Designing a minibinder for a group 1 truncated hemoglobin

The target is a group 1 truncated hemoglobin from Pseudomonadota.

Target sequence: MSNALKVLLACTLLAGGCAQSVQSPQSLYAELGGQAGIDRIVDGLLWEIAEDAEIRALFADTDIQRFRNKLAEQLCAVSDGPCVYTGDSMRETHRHLAVTSAQFNRLVDDLIRVMERERIATGAQNALLQRLAAMRGDIVAE

Starting binder sequence: MTEEEFKELRKKAKELYKKFKDENPEKATEKVLQLISYFIKSMADYESGKSPPPTLEELKKILE

In silico complex, binder last:
């Protein structure tokens, strides 16, 4: 009689228990403070844009509420949060964020200033910036 | 408007919003976006010569 059947039953029980108890690493989304943290970062960035004479005119006729919502969804998705990017095309969103490479770099600097003020851990800041830098070619592409 | 005047307006706008948020937390997200939108538009219009700069009184009206 086969010992293989006894081993199969033991493996089935262990696999079931392990699957239910798996701890996930803390996501970047959680390190940013979840939805509330992302909202604070985005609202802070909007204030920095409003105060930045070099870029605020680009947003003078922007629907700020729509822009805010799309940016919050984007940061949530990029940070492995429980969000799906919805709404308008990425091309339309990028039209308002990155007219030139210099403007993109100013927005990144403003974002860093906000995350420092919100006391986001340096590792989480660097991880977010690295993921956003990977998107730069899609945002600033000539 | 001078750089110091702009910094003072910015500081007061943030203080006004903070006070509003503390008193009306359920409305804070909507109102901050209205405040930011107005500030962006009015500063851009002022800088291009289209209007006078925003005032604290106008910012207060947004929060009412």
């Amino acid at each position: 009689m086969s010992n293989a059947l006894k081993v199969l039953l033991a493996c089935t029980l262990l696999a079931g228990g392990c699957a239910q108890s798996v701890q996930s690493p803390q996501s970047l989304y959680a390190e940013l403070g979840g939805q509330a943290g992302i909202d604070r970062i985005v609202d802070g960035l909007l204030w920095e844009i409003a105060e930045d004479a070099e870029i605020r005119a680009l947003f003078a006729d922007t629907d700020i509420q729509r822009f805010r919502n799309k940016l919050a969804e984007q940061l949530c998705a990029v940070s492995d949060g429980p969000c799906v990017y919805t709404g308008d095309s990425m091309r339309e969103t990028h039209r308002h964020l990155a007219v030139t490479s210099a403007q993109f770099n100013r927005l990144v600097d403003d974002l860093i200033r906000v995350m420092e003020r919100e006391r986001i851990a340096t590792g989480a800041q660097n991880a977010l910036l690295q993921r956003l830098a990977a998107m730069r070619g899609d945002i600033v592409a000539e | 408007m001078t750089e110091e005047e702009f910094k003072e307006l910015r500081k007061k706008a943030k203080e006004l919003y903070k006070k509003f948020k503390d008193e009306n937390p359920e409305k804070a997200t909507e109102k901050v976006l209205q405040l930011i939108s107005y500030f962006i538009k009015s500063m851009a219009d002022y800088e291009s010569g289209k209007s006078p700069p925003p005032t604290l009184e106008e910012l207060k009206k947004i929060l009412e």

All structures and binding outcomes here are computed predictions, untested by experiment.

The starting binder is the first reference, the design against which a variant is compared. Its L35 rests against target W47, so what does the replacement L35M do?

Prediction: Computed affinity is about the same, and L35 stays. Methionine still meets target W47, suggesting that either hydrophobic side chain serves. Other contacts shift, including the loss of a salt bridge between binder R10 and target E51.

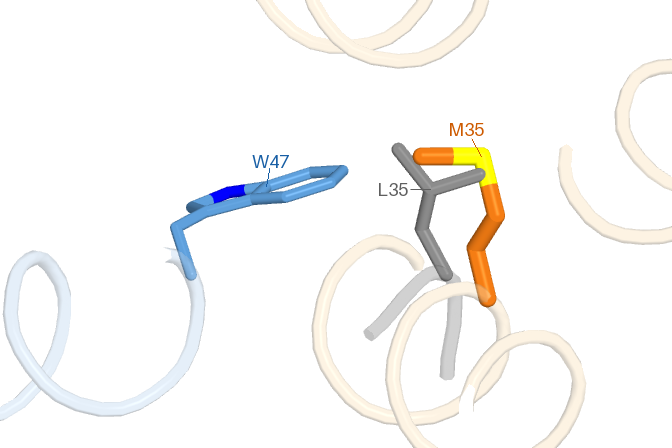
L35M beside target W47, with the old side chain in gray, the new one in orange and target residues in blue. The close-ups each come from a single predicted structure, whose polar contacts are dashed; only those that persist from model to model count as bonds in the text.

Binder L33, on the second helix, lies against target Q65 and R68. How does L33A fare?

Prediction: The calculation favors it, and it becomes the reference. Alanine touches target I64 and Q65, while binder A13, T29 and I36 gain contacts with target W47, R68 and I64, respectively. A smaller side chain probably lets the helix settle more snugly.

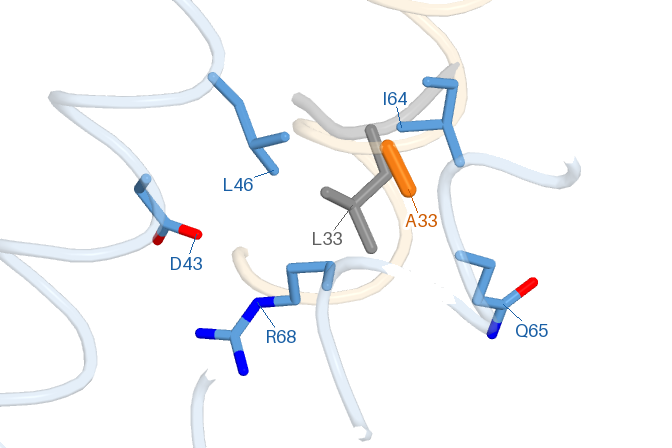
L33A with target I64, Q65 and R68.

Binder I36 sits against the hydrophobic target residues L46, W47 and I64. What follows from I36M?

Prediction: Modelled affinity hardly moves, so I36 is retained. Methionine keeps target L46 and W47 but loses I64, and binder L35 parts from target W47. The patch appears to tolerate some variation in hydrophobic shape.

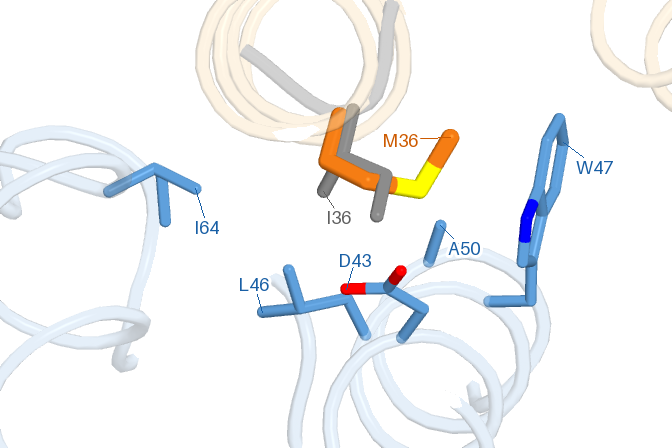
I36M among target L46, W47 and I64.

Binder K21, on the first helix, has no lasting contact with the target. What is the effect of K21Y?

Prediction: The variant has lower predicted affinity and is set aside. Tyrosine only grazes target A36, D39 and D43, while target I64 exchanges binder A33 and I36 for I40. That shift may be costly, as may removing a positive charge near acidic residues.

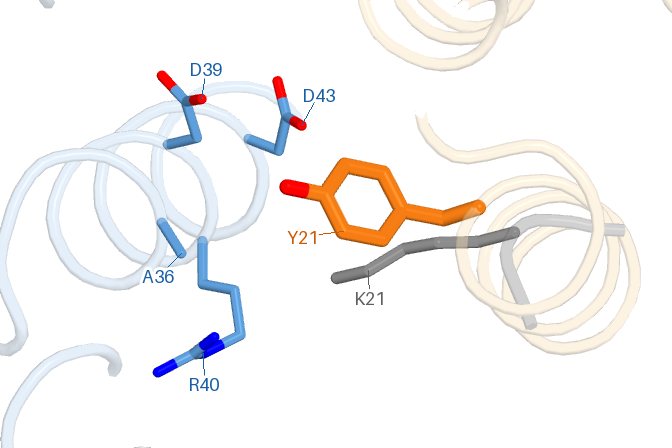
K21Y with target A36, D39, R40 and D43.

Binder M43 leans on target R56. How does the calculation treat M43Q?

Prediction: Expected affinity is much higher, and this variant is the new reference. Glutamine stays against target R56 and adds a hydrogen bond, its amide plausibly suiting the charged arginine better than methionine does. The surroundings also rearrange: target R56 takes binder E3 in place of E47 as its salt-bridge partner and lies near the like charge of binder R10.

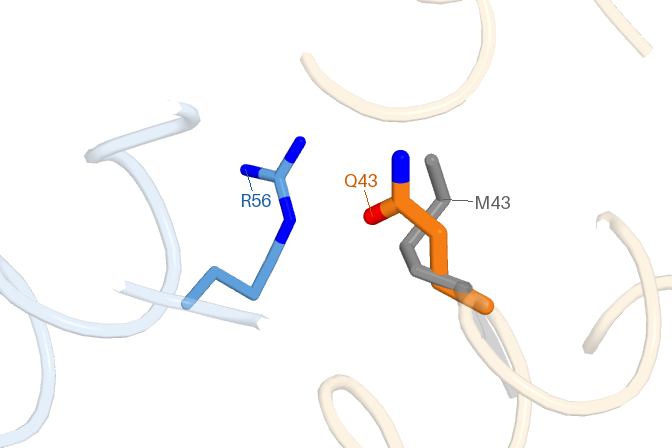
M43Q next to target R56.

Binder K7 only brushes target E51. Does K7R, which keeps the positive charge, make a difference?

Prediction: The calculation finds little to choose between them, and K7 remains. Arginine makes the same marginal contact, which probably explains the tie.

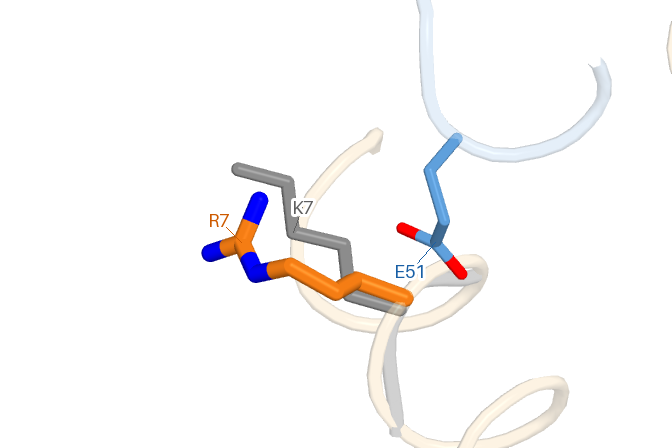
K7R and target E51.

Binder E3 forms a salt bridge with target R56. What happens when E3D shortens the side chain?

Prediction: Computed affinity is lower, so the reference keeps E3. Aspartate finds no stable partner, and target E51 switches its salt bridge from binder R10 to K14. The contacts do not establish whether the cost comes from these changes or from aspartate itself, which generally suits helices less well.

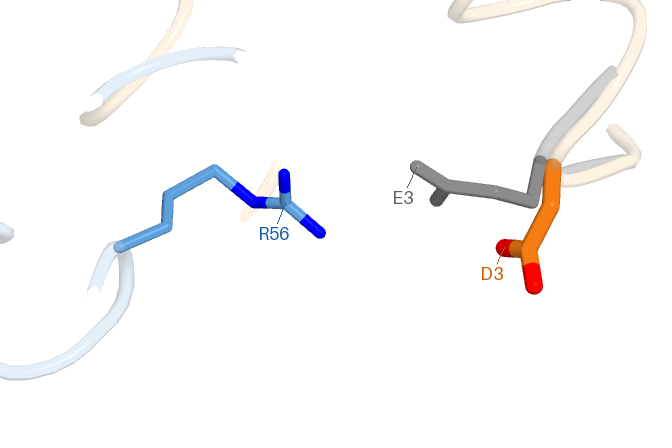
E3D shown with target R56.

In the reference, binder E3 pairs with target R56, binder S37 touches target I64, and binder Q43 hydrogen-bonds to target R56. What comes of E3L+S37R+Q43E?

Prediction: The combination is strongly disfavored and is dropped. Binder E43 makes a salt bridge with target R56 and binder R37 still touches target I64, but the new leucine has no steady contact, and binder R10 loses its bridge to target E51. A bulky charge beside hydrophobic target I64 could be unwelcome, although no single replacement can be blamed.

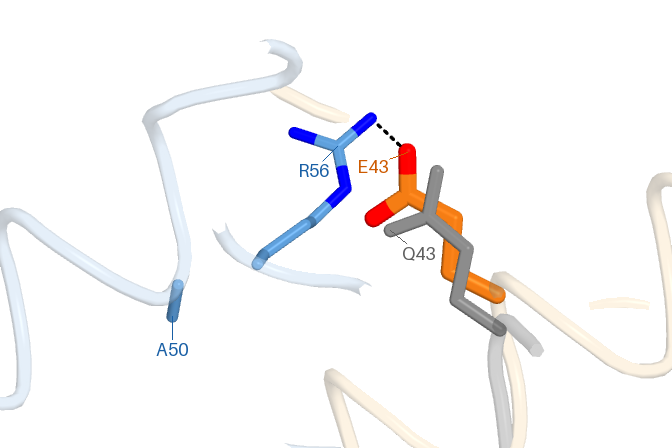
The Q43E replacement with target A50 and R56.

Binder V32 contacts target D43 and W47, binder A44 skims target A60, and binder E47 has no regular partner. Where does V32L+A44E+E47Q stand?

Prediction: Modelled affinity is higher, and all three replacements carry forward. Binder L32 now reaches target L46 as well. Binder E44 lies against target A57 and A60 and forms a salt bridge with target R56, which loses its hydrogen bond to binder Q43. Binder Q47 stays unengaged. Fuller hydrophobic packing and the new charge pair are both plausible contributors.

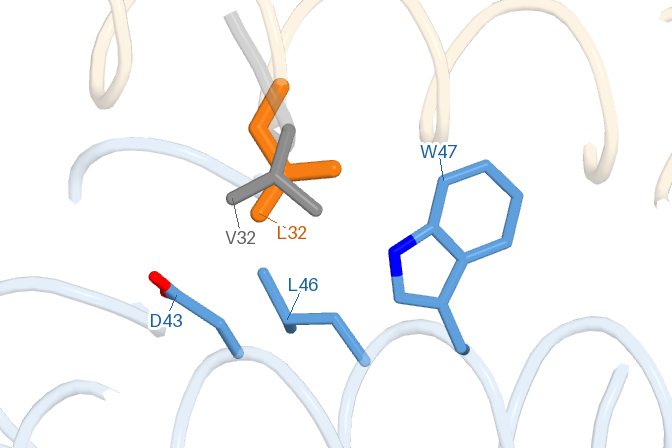
V32L beside target D43, L46 and W47.

Binder K14 touches target W47 and pairs with target E51, and binder T29 meets target R68. Binder L32 and E44 have the contacts just described. What does K14L+T29K+L32S+E44A bring?

Prediction: Expected affinity is far lower, and the reference stands. The salt bridges from binder positions 14 and 44 disappear, and serine scarcely reaches target D43 and W47. Binder K29 pairs with target D39 but sits close to the positive target R68. Lost packing, lost charge pairs and repulsion may all play a part.

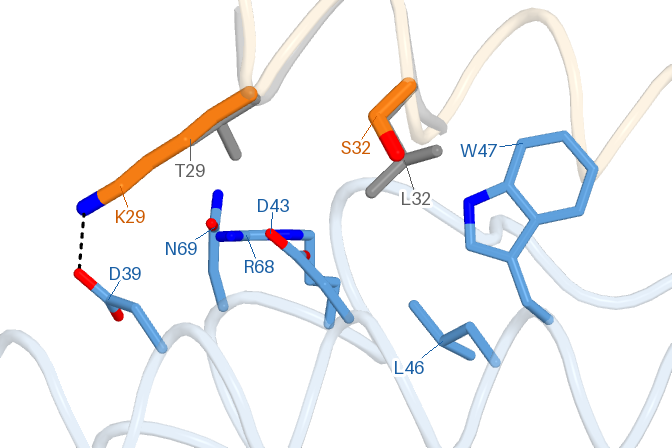
T29K and L32S with target D39, D43, W47 and R68.

Binder R10 touches target A50, pairs with target E51 and lies near target R56. Binder K14 engages target W47 and E51, while binder T29 and F39 meet target R68 and W47, respectively. How does R10K+K14T+T29I+F39L compare?

Prediction: This variant is favored and takes over as the reference. Binder K10 keeps the bridge to target E51, adds contact with target W47 and is clear of target R56. Binder I29 and L39 keep their predecessors' partners, while binder T14 only grazes target W47. Relief of charge repulsion may help, as may new packing by binder E3, F6 and K7, but the replacements cannot be credited separately.

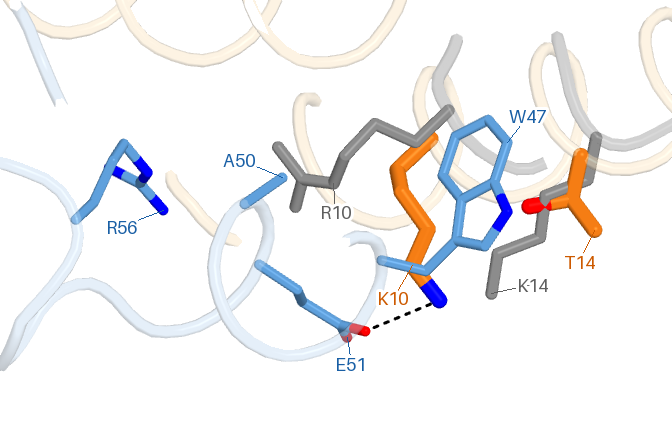
R10K and K14T with target W47, A50, E51 and R56.

Binder E44 lies along target R56, A57 and A60, forming a salt bridge with the arginine. What does E44D change?

Prediction: Computed affinity is essentially level, and E44 is kept. Aspartate holds on to both alanines but no longer reaches target R56, which suggests that this salt bridge is dispensable.

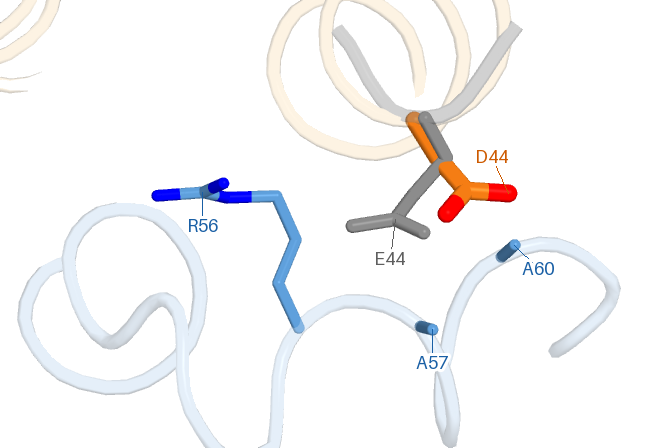
E44D alongside target R56, A57 and A60.

Binder L32 nestles against target D43, L46 and W47. How is L32K received?

Prediction: The calculation strongly disfavors it, so leucine stays. Lysine forms a salt bridge with target D43 and still touches W47, but loses target L46, and binder Q43 slips off target R56. A charge pair apparently cannot make up for the hydrophobic fit here.

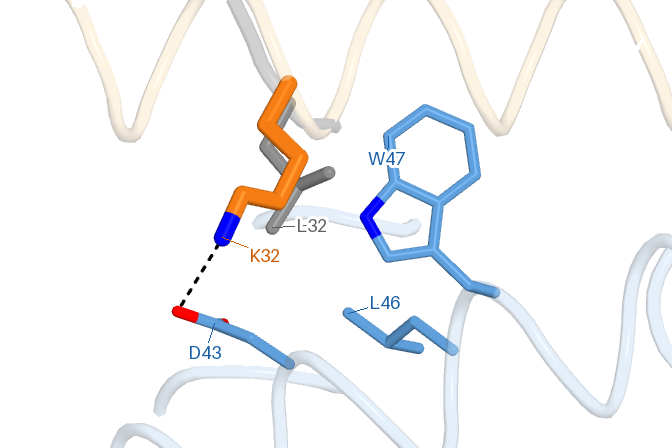
L32K with target D43, L46 and W47.

Binder E3 now touches target A53 as well as pairing with target R56. What about E3S?

Prediction: Expected affinity is about unchanged, and the reference keeps E3. Serine makes no lasting contact, but binder F6 moves from target R56 to A50 and E51, and binder K10 gains a bridge to target E48. These shifts may compensate. Losing the bridge from position 3 therefore seems insufficient to explain the earlier E3D result.

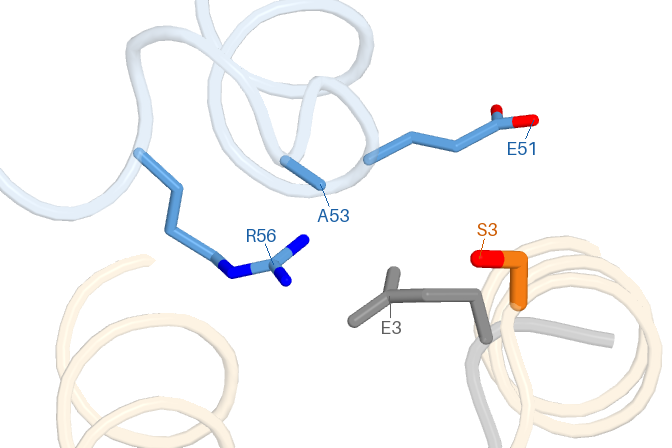
E3S with target E51, A53 and R56.

Binder I29 rests on target R68. What results when I29W puts a large aromatic ring there?

Prediction: Modelled affinity is much lower, and the variant is discarded. Tryptophan touches target D39 and R68, with a backbone hydrogen bond to R68 and another hydrogen bond to target N69. However, binder L32, L35 and Q43 lose their packing with target L46, W47 and R56, respectively. The ring probably gains its local contacts by displacing the rest of the helix.

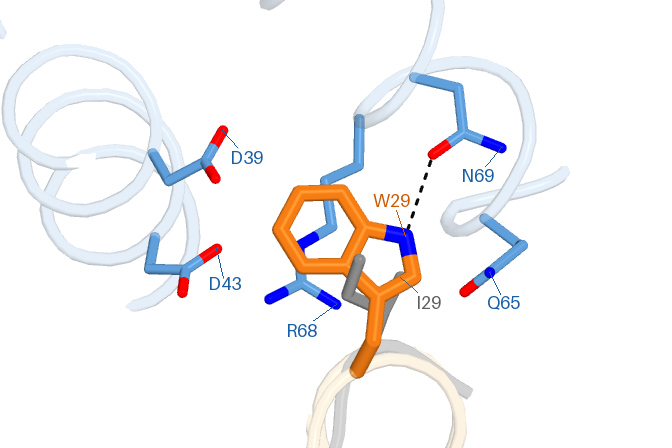
I29W among target D39, R68 and N69.

Binder E3 and K10 form salt bridges with target R56 and E51, respectively. Binder L32 covers target D43, L46 and W47, and binder L35 also meets that tryptophan. What is the outcome of E3M+K10L+L32A+L35M?

Prediction: The set is heavily disfavored, and none of it is kept. Binder L10 contacts target W47, A50 and E51 without a salt bridge, and binder M35 stays on target W47, but binder M3 and A32 lose touch with the target. Lost packing at position 32 would fit the earlier variants, though this one does not isolate it.

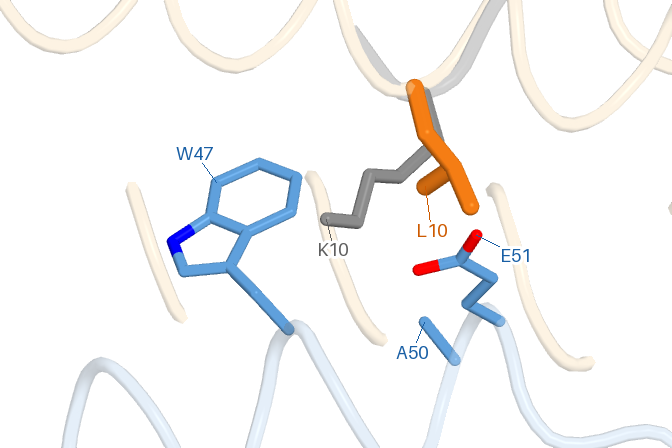
K10L with target W47, A50 and E51.

Binder A33 fits against target I64 and Q65. How does A33P turn out?

Prediction: Computed affinity is lower, so alanine remains. Proline touches the same residues, but binder I29 leaves target R68 and binder L35 leaves target W47. Lacking a backbone amide hydrogen, proline may distort the helix enough to unseat its neighbors.

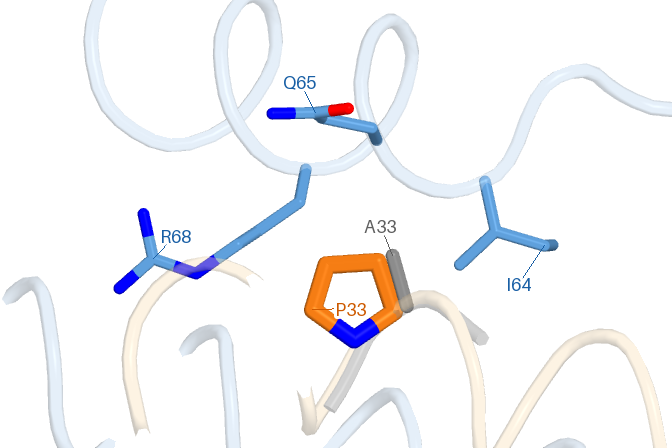
A33P beside target I64, Q65 and R68.

The best design overall is R10K+K14T+T29I+V32L+L33A+F39L+M43Q+A44E+E47Q. Its predicted affinity is far higher than that of the starting binder, and its interface is modelled with confidence.

Final binder sequence: MTEEEFKELKKKATELYKKFKDENPEKAIEKLAQLISYLIKSQEDYQSGKSPPPTLEELKKILE

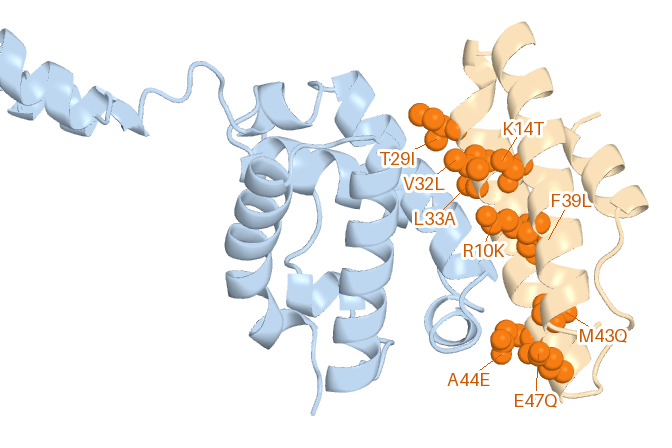
The final complex, with the target in pale blue, the binder in pale orange and side chains that differ from the start as orange spheres.

For this target, the predictions favor a hydrophobic center. Binder L32, L35, I36 and L39 gather around target W47, supported by binder A13 and Y17, while binder I40 covers target A50 and F59. Leucine does best among the residues tried at binder position 32, where it reaches target L46, and methionine is tolerated at 35 and 36. Position 33 is best kept small, with alanine against target I64 and Q65.

Around that center, the predictions favor polar partners, most clearly binder glutamine at 43 beside target R56. The best design also pairs binder K7 and K10 with target E51, and binder K41 with target D61. Binder E3 and E44 both bridge to target R56, but either bridge can be given up at little predicted cost. The binder replacements to avoid are lysine at 32, tryptophan at 29, proline at 33, tyrosine at 21 and aspartate at 3, and probably very small residues at 32. A new salt bridge or hydrogen bond does not appear worth loosening the packing of the second helix.